# Design review: a nanobody against the galactitol phosphotransferase IIB component

A lone arginine stood out at this site, the only charged residue among glycine-rich and polar loops and a patch of hydrophobic side chains. It belonged to the target, the bacterial galactitol-specific phosphotransferase enzyme IIB component. All structures here were computer models, and every effect on binding was predicted from them rather than measured.

Target sequence: MKTYKILVSCGSGIATSTVIANRVKKLCEDNEIDVSIKQVKIVEVEKLAPDYDLIVSSTRVPNTVKTPSIFAISYLTGVNQEATDKEVVSKLKHIVEK

Starting nanobody: QVQLVESGGGLVQAGGSLRLSCAASRSVSDIFLMGWYRQAPGKQRELVADIESSGSTEYADSVKGRFTIARDNAKNTAYLQMNSLKPEDTAVYYCNAILDDPPVEVLWGQGTQVTVSS

Numbering ran sequentially along each chain, without an antibody scheme. Each round was made on, and compared with, the best design so far, called the working design.

## CDR1 and CDR3 against the target's helices

Round 1 tried P102L in CDR3, where the proline only grazed target Ala15. The mutant looked like a wash in the prediction and was set aside. Leucine packed against Ala15, but binder Glu52 lost its hydrogen bond to target Thr59, so gain and loss may have cancelled.

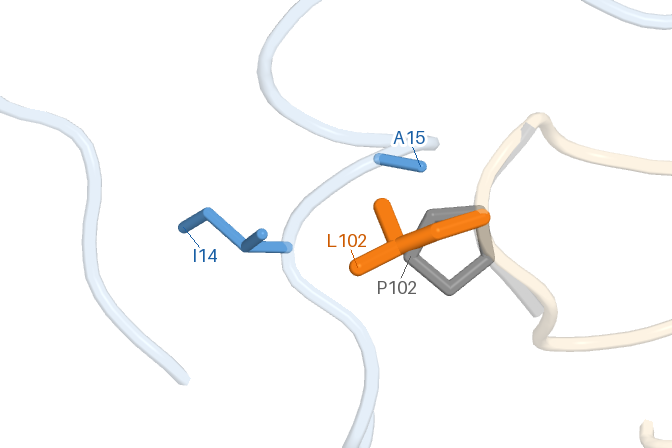
P102L beside target Ile14 and Ala15, with the old side chain gray, the new one orange and target residues blue. The close-ups each come from a single predicted structure, whose polar contacts are dashed; the text follows the consensus of the predictions, so the two can differ.

Round 2 made F32Q in CDR1, replacing a ring that lay against target Thr16 and Ile73. The variant's predicted binding outperformed the start, and it became the working design. Glutamine hydrogen-bonded to the backbone of target Ser58 and packed on Thr59, while binder Asp100 gained a hydrogen bond to target Thr16. An amide can satisfy exposed backbone as a phenyl ring cannot, which probably outweighed binder Glu52 losing its bonds to target Thr59 and the Arg60 side chain.

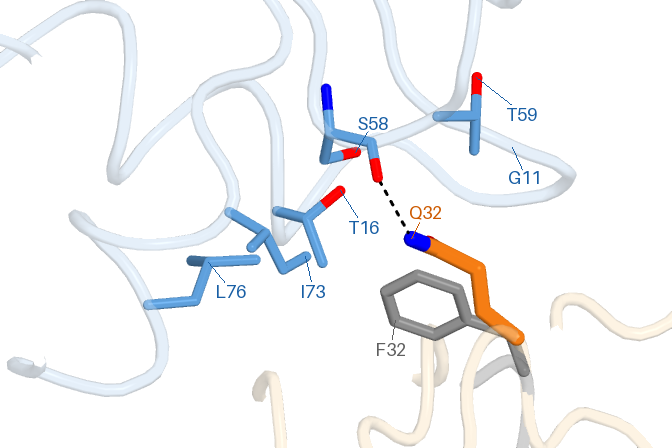
F32Q among target Thr16, Ser58, Thr59 and Ile73.

Round 3 tested V104M, at a CDR3 valine resting on target Ala15 and Thr16. Carrying it, the nanobody was probably no different a binder in the model, and valine stayed. Methionine touched the same residues, so its extra length apparently added nothing.

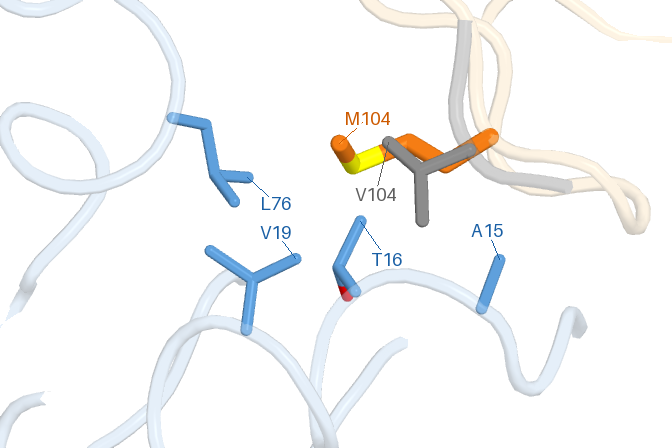
V104M near target Ala15, Thr16 and Val19.

Round 4 introduced D30Y, at a CDR1 position with no consistent target contact. The modelled complex appeared about as stable as the working design, which was retained. Tyrosine found no partner either, and binder Asp100 slipped from target Thr16 at little apparent cost.

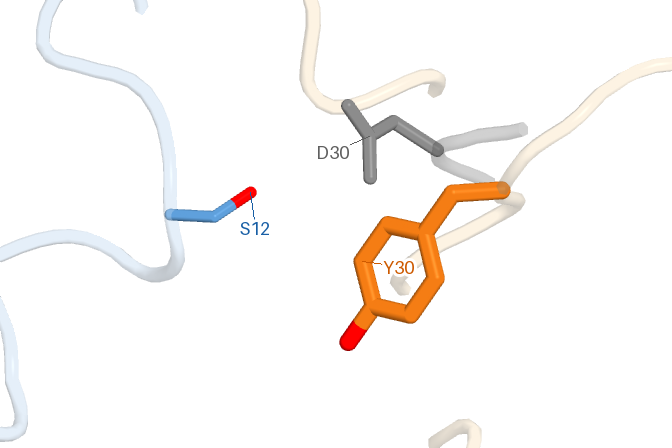
D30Y with target Ser12.

Round 5 made I98Q in CDR3, where isoleucine packed against target Ile73 and Leu76. The mutant looked like a large predicted step backward and was dropped. No reliable pose emerged, leaving its contacts unknown, though a polar amide would plausibly be a poor partner for those aliphatic side chains.

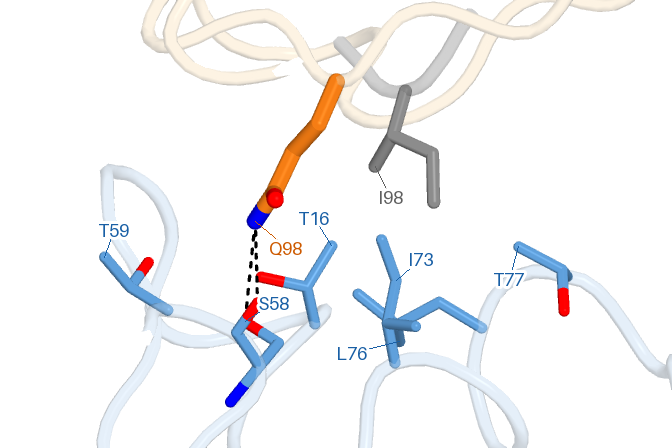
I98Q with target Ile73, Leu76 and Thr77.

## Target Arg60 and the glycine-rich loop

Round 6 tried E58W in CDR2, where glutamate only brushed target Arg60. Predicted binding paralleled the working design, so the substitution was not kept. Tryptophan packed on Arg60 and framework Arg45 reached target Val79, but binder Glu52 stopped packing on Arg60, suggesting an even trade.

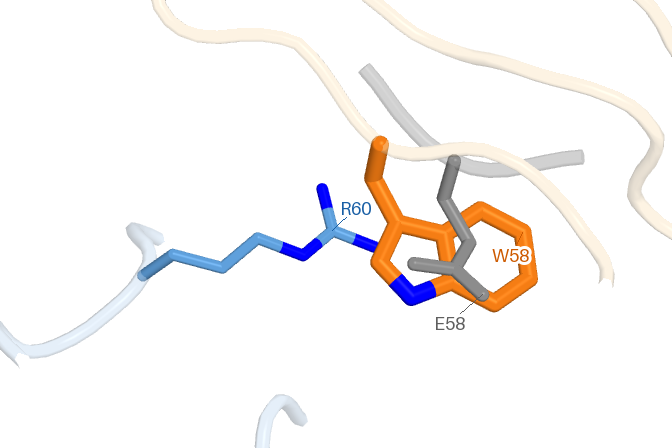
E58W beside target Arg60.

Round 7 made D100W in CDR3. The aspartate had nestled against target Gly13 and Thr16, hydrogen-bonding to the latter. With tryptophan, the nanobody was expected to be a weaker binder, and aspartate stayed. The ring packed on target Gly11 instead, and binder Gln32 left target Thr59. Where a loop runs into a helix, exposed backbone amides often welcome a carboxylate, a role tryptophan probably could not fill.

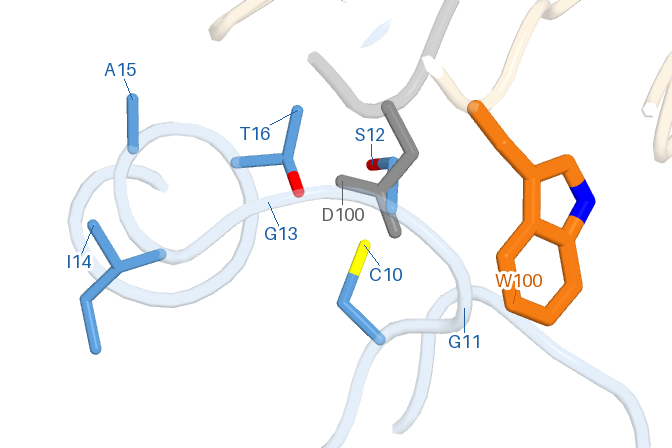
D100W at the target segment from Cys10 to Thr16.

Round 8 tested D50E, lengthening a CDR2 acid that formed a salt bridge with target Arg60. The computed complex appeared far less stable than the working design, and the substitution was discarded. The bridge survived, but binder Gln32 lost its packing on target Thr59, and binder Asp100 its hydrogen bond to target Thr16. The extra methylene may have pushed the partners out of register.

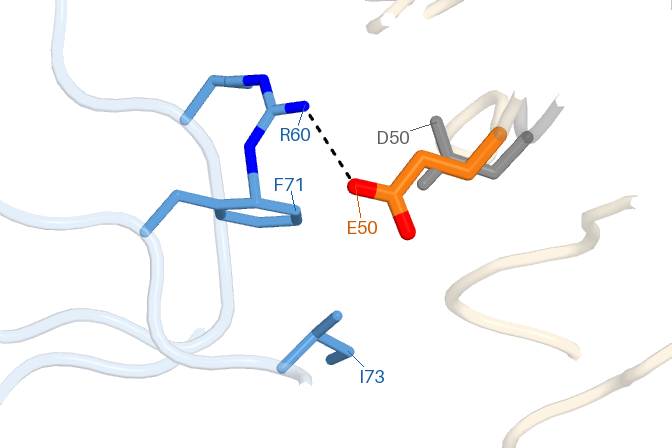
D50E with target Arg60, Phe71 and Ile73.

## The CDR3 tip and the CDR2 rim

Round 9 made D101I, at a CDR3 residue that barely reached target Ala15. This looked like an improvement in the prediction and joined F32Q in the working design. Isoleucine made hardly any contact either, but neighbouring Asp100 gained a hydrogen bond to the backbone of target Ala15. The benefit was probably indirect, through better seating of the loop.

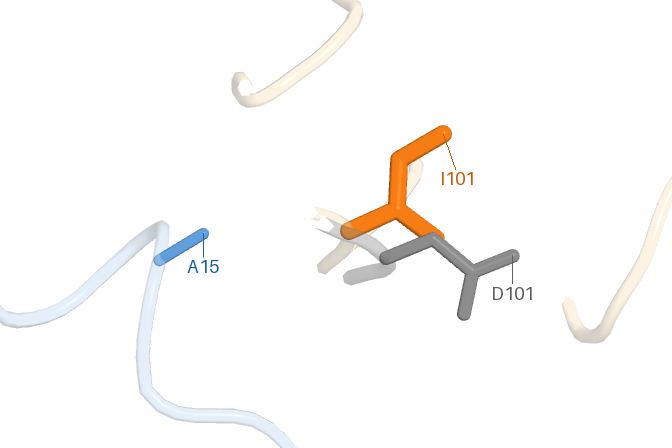
D101I beside target Ala15.

Round 10 combined D100T+P102V. Binder Asp100 had touched target Gly13 and hydrogen-bonded to the Ala15 and Thr16 backbone and the Thr16 side chain, while binder Pro102 skimmed Ala15. Predicted binding fell far short of the working design, and neither substitution was kept. Threonine only grazed target Ser12, valine had no lasting contact, and binder Ile98 came off target Leu76. Losing the carboxylate was a plausible cause, consistent with D100W, but the two substitutions could not be separated.

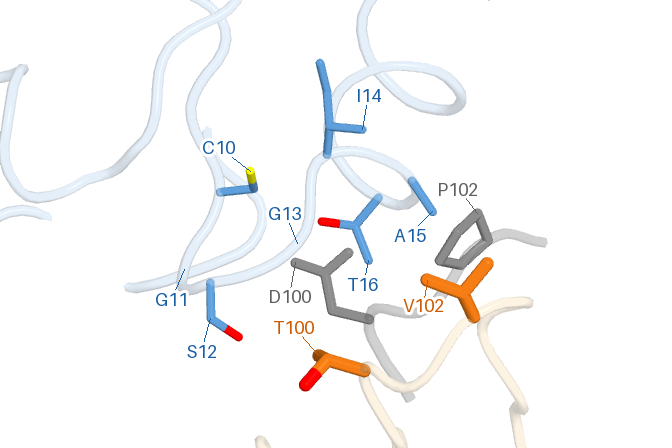
D100T+P102V at the target segment from Cys10 to Thr16.

Round 11 paired S56K+I101P, at residues lightly touching target Arg60 and Ala15, respectively. The nanobody was probably a weaker binder by the model's account, so the working design stood. Lysine brushed target Arg60, Val61 and Pro62, proline lost contact, and binder Asp100 lost its backbone bonds to target Ala15 and Thr16. Positive charge near Arg60, a stiffened CDR3, or both could have been responsible.

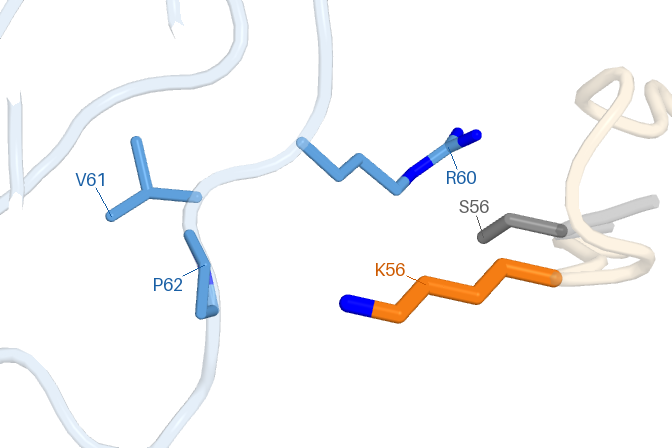
S56K near target Arg60, Val61 and Pro62.

## The Ser58 loop and the hydrophobic patch of the target

Round 12 made the reversion Q32F, removing the glutamine that bonded to the backbone of target Ser58 and packed on Thr59. The modelled complex appeared far less stable, and glutamine stayed. Phenylalanine returned to target Thr16 and Ile73, while binder Asp100 lost its bond to target Ala15. As in round 2, this suggested that Gln32 also helped CDR3 settle.

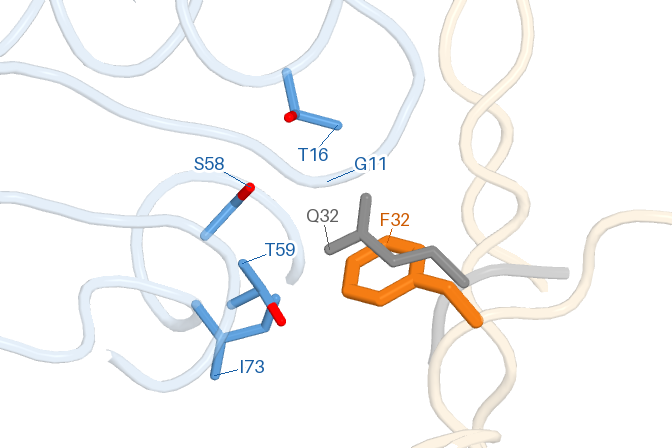
Q32F among target Thr16, Ser58, Thr59 and Ile73.

Round 13 tried E52Y in CDR2. In the current model, the glutamate packed on target Thr59 and Arg60, engaging the arginine through both a backbone hydrogen bond and a salt bridge. The mutant looked like a major predicted step backward and was dropped. Tyrosine packed on target Gly11 and Thr59 and bonded to Ser58, but the pose shifted. Binder Gln32 lost its contacts, binder Asp50 lost its salt bridge, and binder Lys64 approached target Arg60. That arginine apparently traded acidic partners for a like charge.

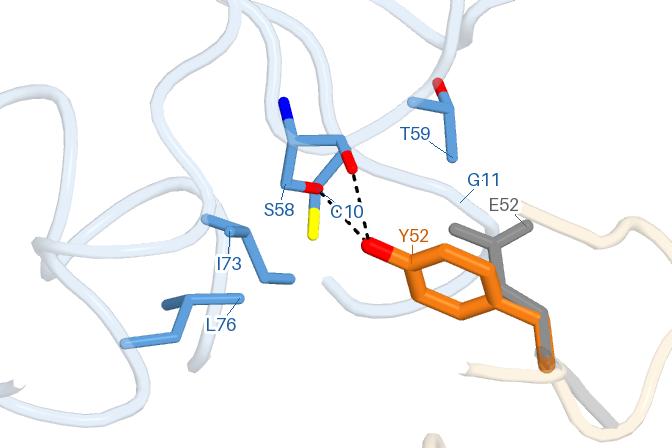
E52Y near target Gly11, Ser58 and Thr59, with the old binder laid onto the new pose.

Round 14 combined L33I+E58G. The CDR1 leucine had packed on target Phe71 and Ile73, and the CDR2 glutamate had grazed target Arg60. The variant's predicted binding outperformed the working design, and both substitutions were carried forward. The contacts were essentially unchanged, so they neither explained the gain nor showed which substitution supplied it.

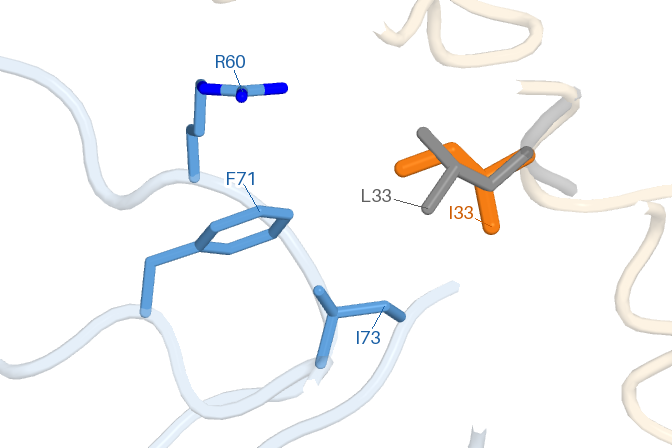
L33I with target Arg60, Phe71 and Ile73.

Round 15 made D50R, reversing the charge of a salt-bridge partner of target Arg60. The nanobody was expected to be a far weaker binder, and aspartate was retained. The new arginine packed on target Phe71, binder Ile33 lost that contact, and binder Glu52 also lost its bridge to Arg60. Together with D50E, this suggested that the position needed both negative charge and short reach.

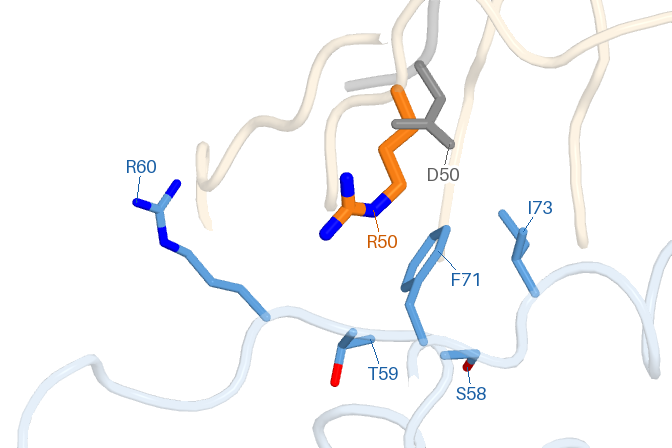
D50R with target Arg60, Phe71 and Ile73.

Round 16 revisited I98Q on the updated design, where isoleucine still rested on target Ile73 and Leu76. The computed complex appeared far less stable, and isoleucine stayed. Glutamine kept Leu76 but lost Ile73, and binder Asp100 exchanged its backbone bonds to target Ala15 and Thr16 for one to Ser12. Hydrophobic packing here probably helped hold CDR3 in place.

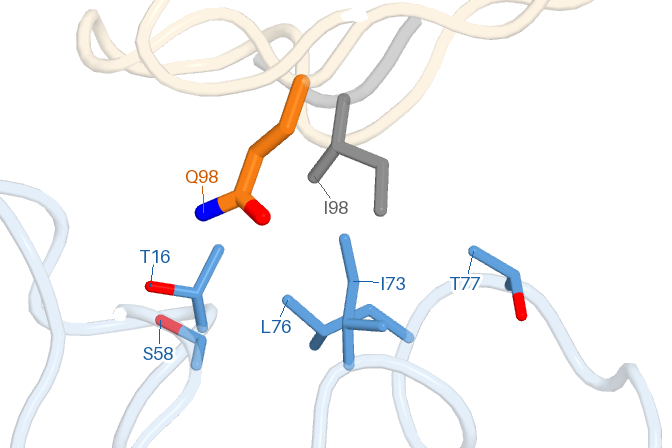
I98Q with target Thr16, Ile73 and Leu76.

## What the target wanted from a binder

The best design came from round 14 and carried F32Q+L33I+E58G+D101I. Its interface was modelled with confidence, and it was predicted to bind far better than the start.

Final nanobody: QVQLVESGGGLVQAGGSLRLSCAASRSVSDIQIMGWYRQAPGKQRELVADIESSGSTGYADSVKGRFTIARDNAKNTAYLQMNSLKPEDTAVYYCNAILDIPPVEVLWGQGTQVTVSS

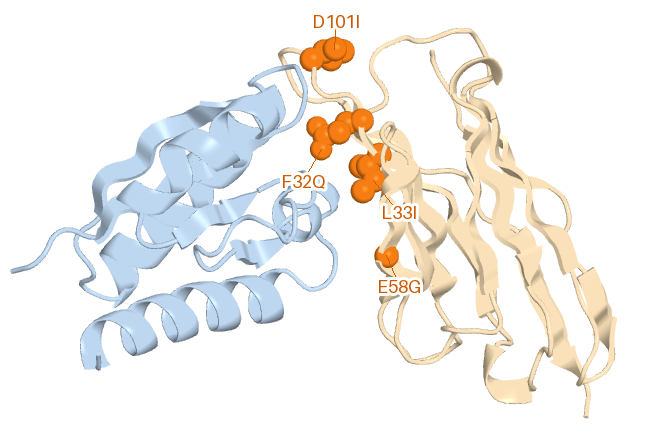
The final complex, with the target pale blue, the binder pale orange and side chains differing from the start as orange spheres.

The predictions favored acids facing target Arg60, specifically a short aspartate at binder position 50 and glutamate at 52. They favored binder Gln32 for hydrogen bonding to target Ser58, and binder Asp100 for the backbone of target Gly13, Ala15 and Thr16. The target's Phe71, Ile73 and Leu76 suited aliphatic partners, supplied by binder Ile33 and Ile98. Framework Tyr37 and Trp108 covered target Val79, although neither was varied.

At the rim, isoleucine was favored over aspartate at binder position 101, while larger side chains at 30, 58, 102 and 104 brought no predicted gain. The models argued against aromatic rings at binder positions 32, 52 and 100, a polar amide at 98, and a longer or positively charged side chain at 50.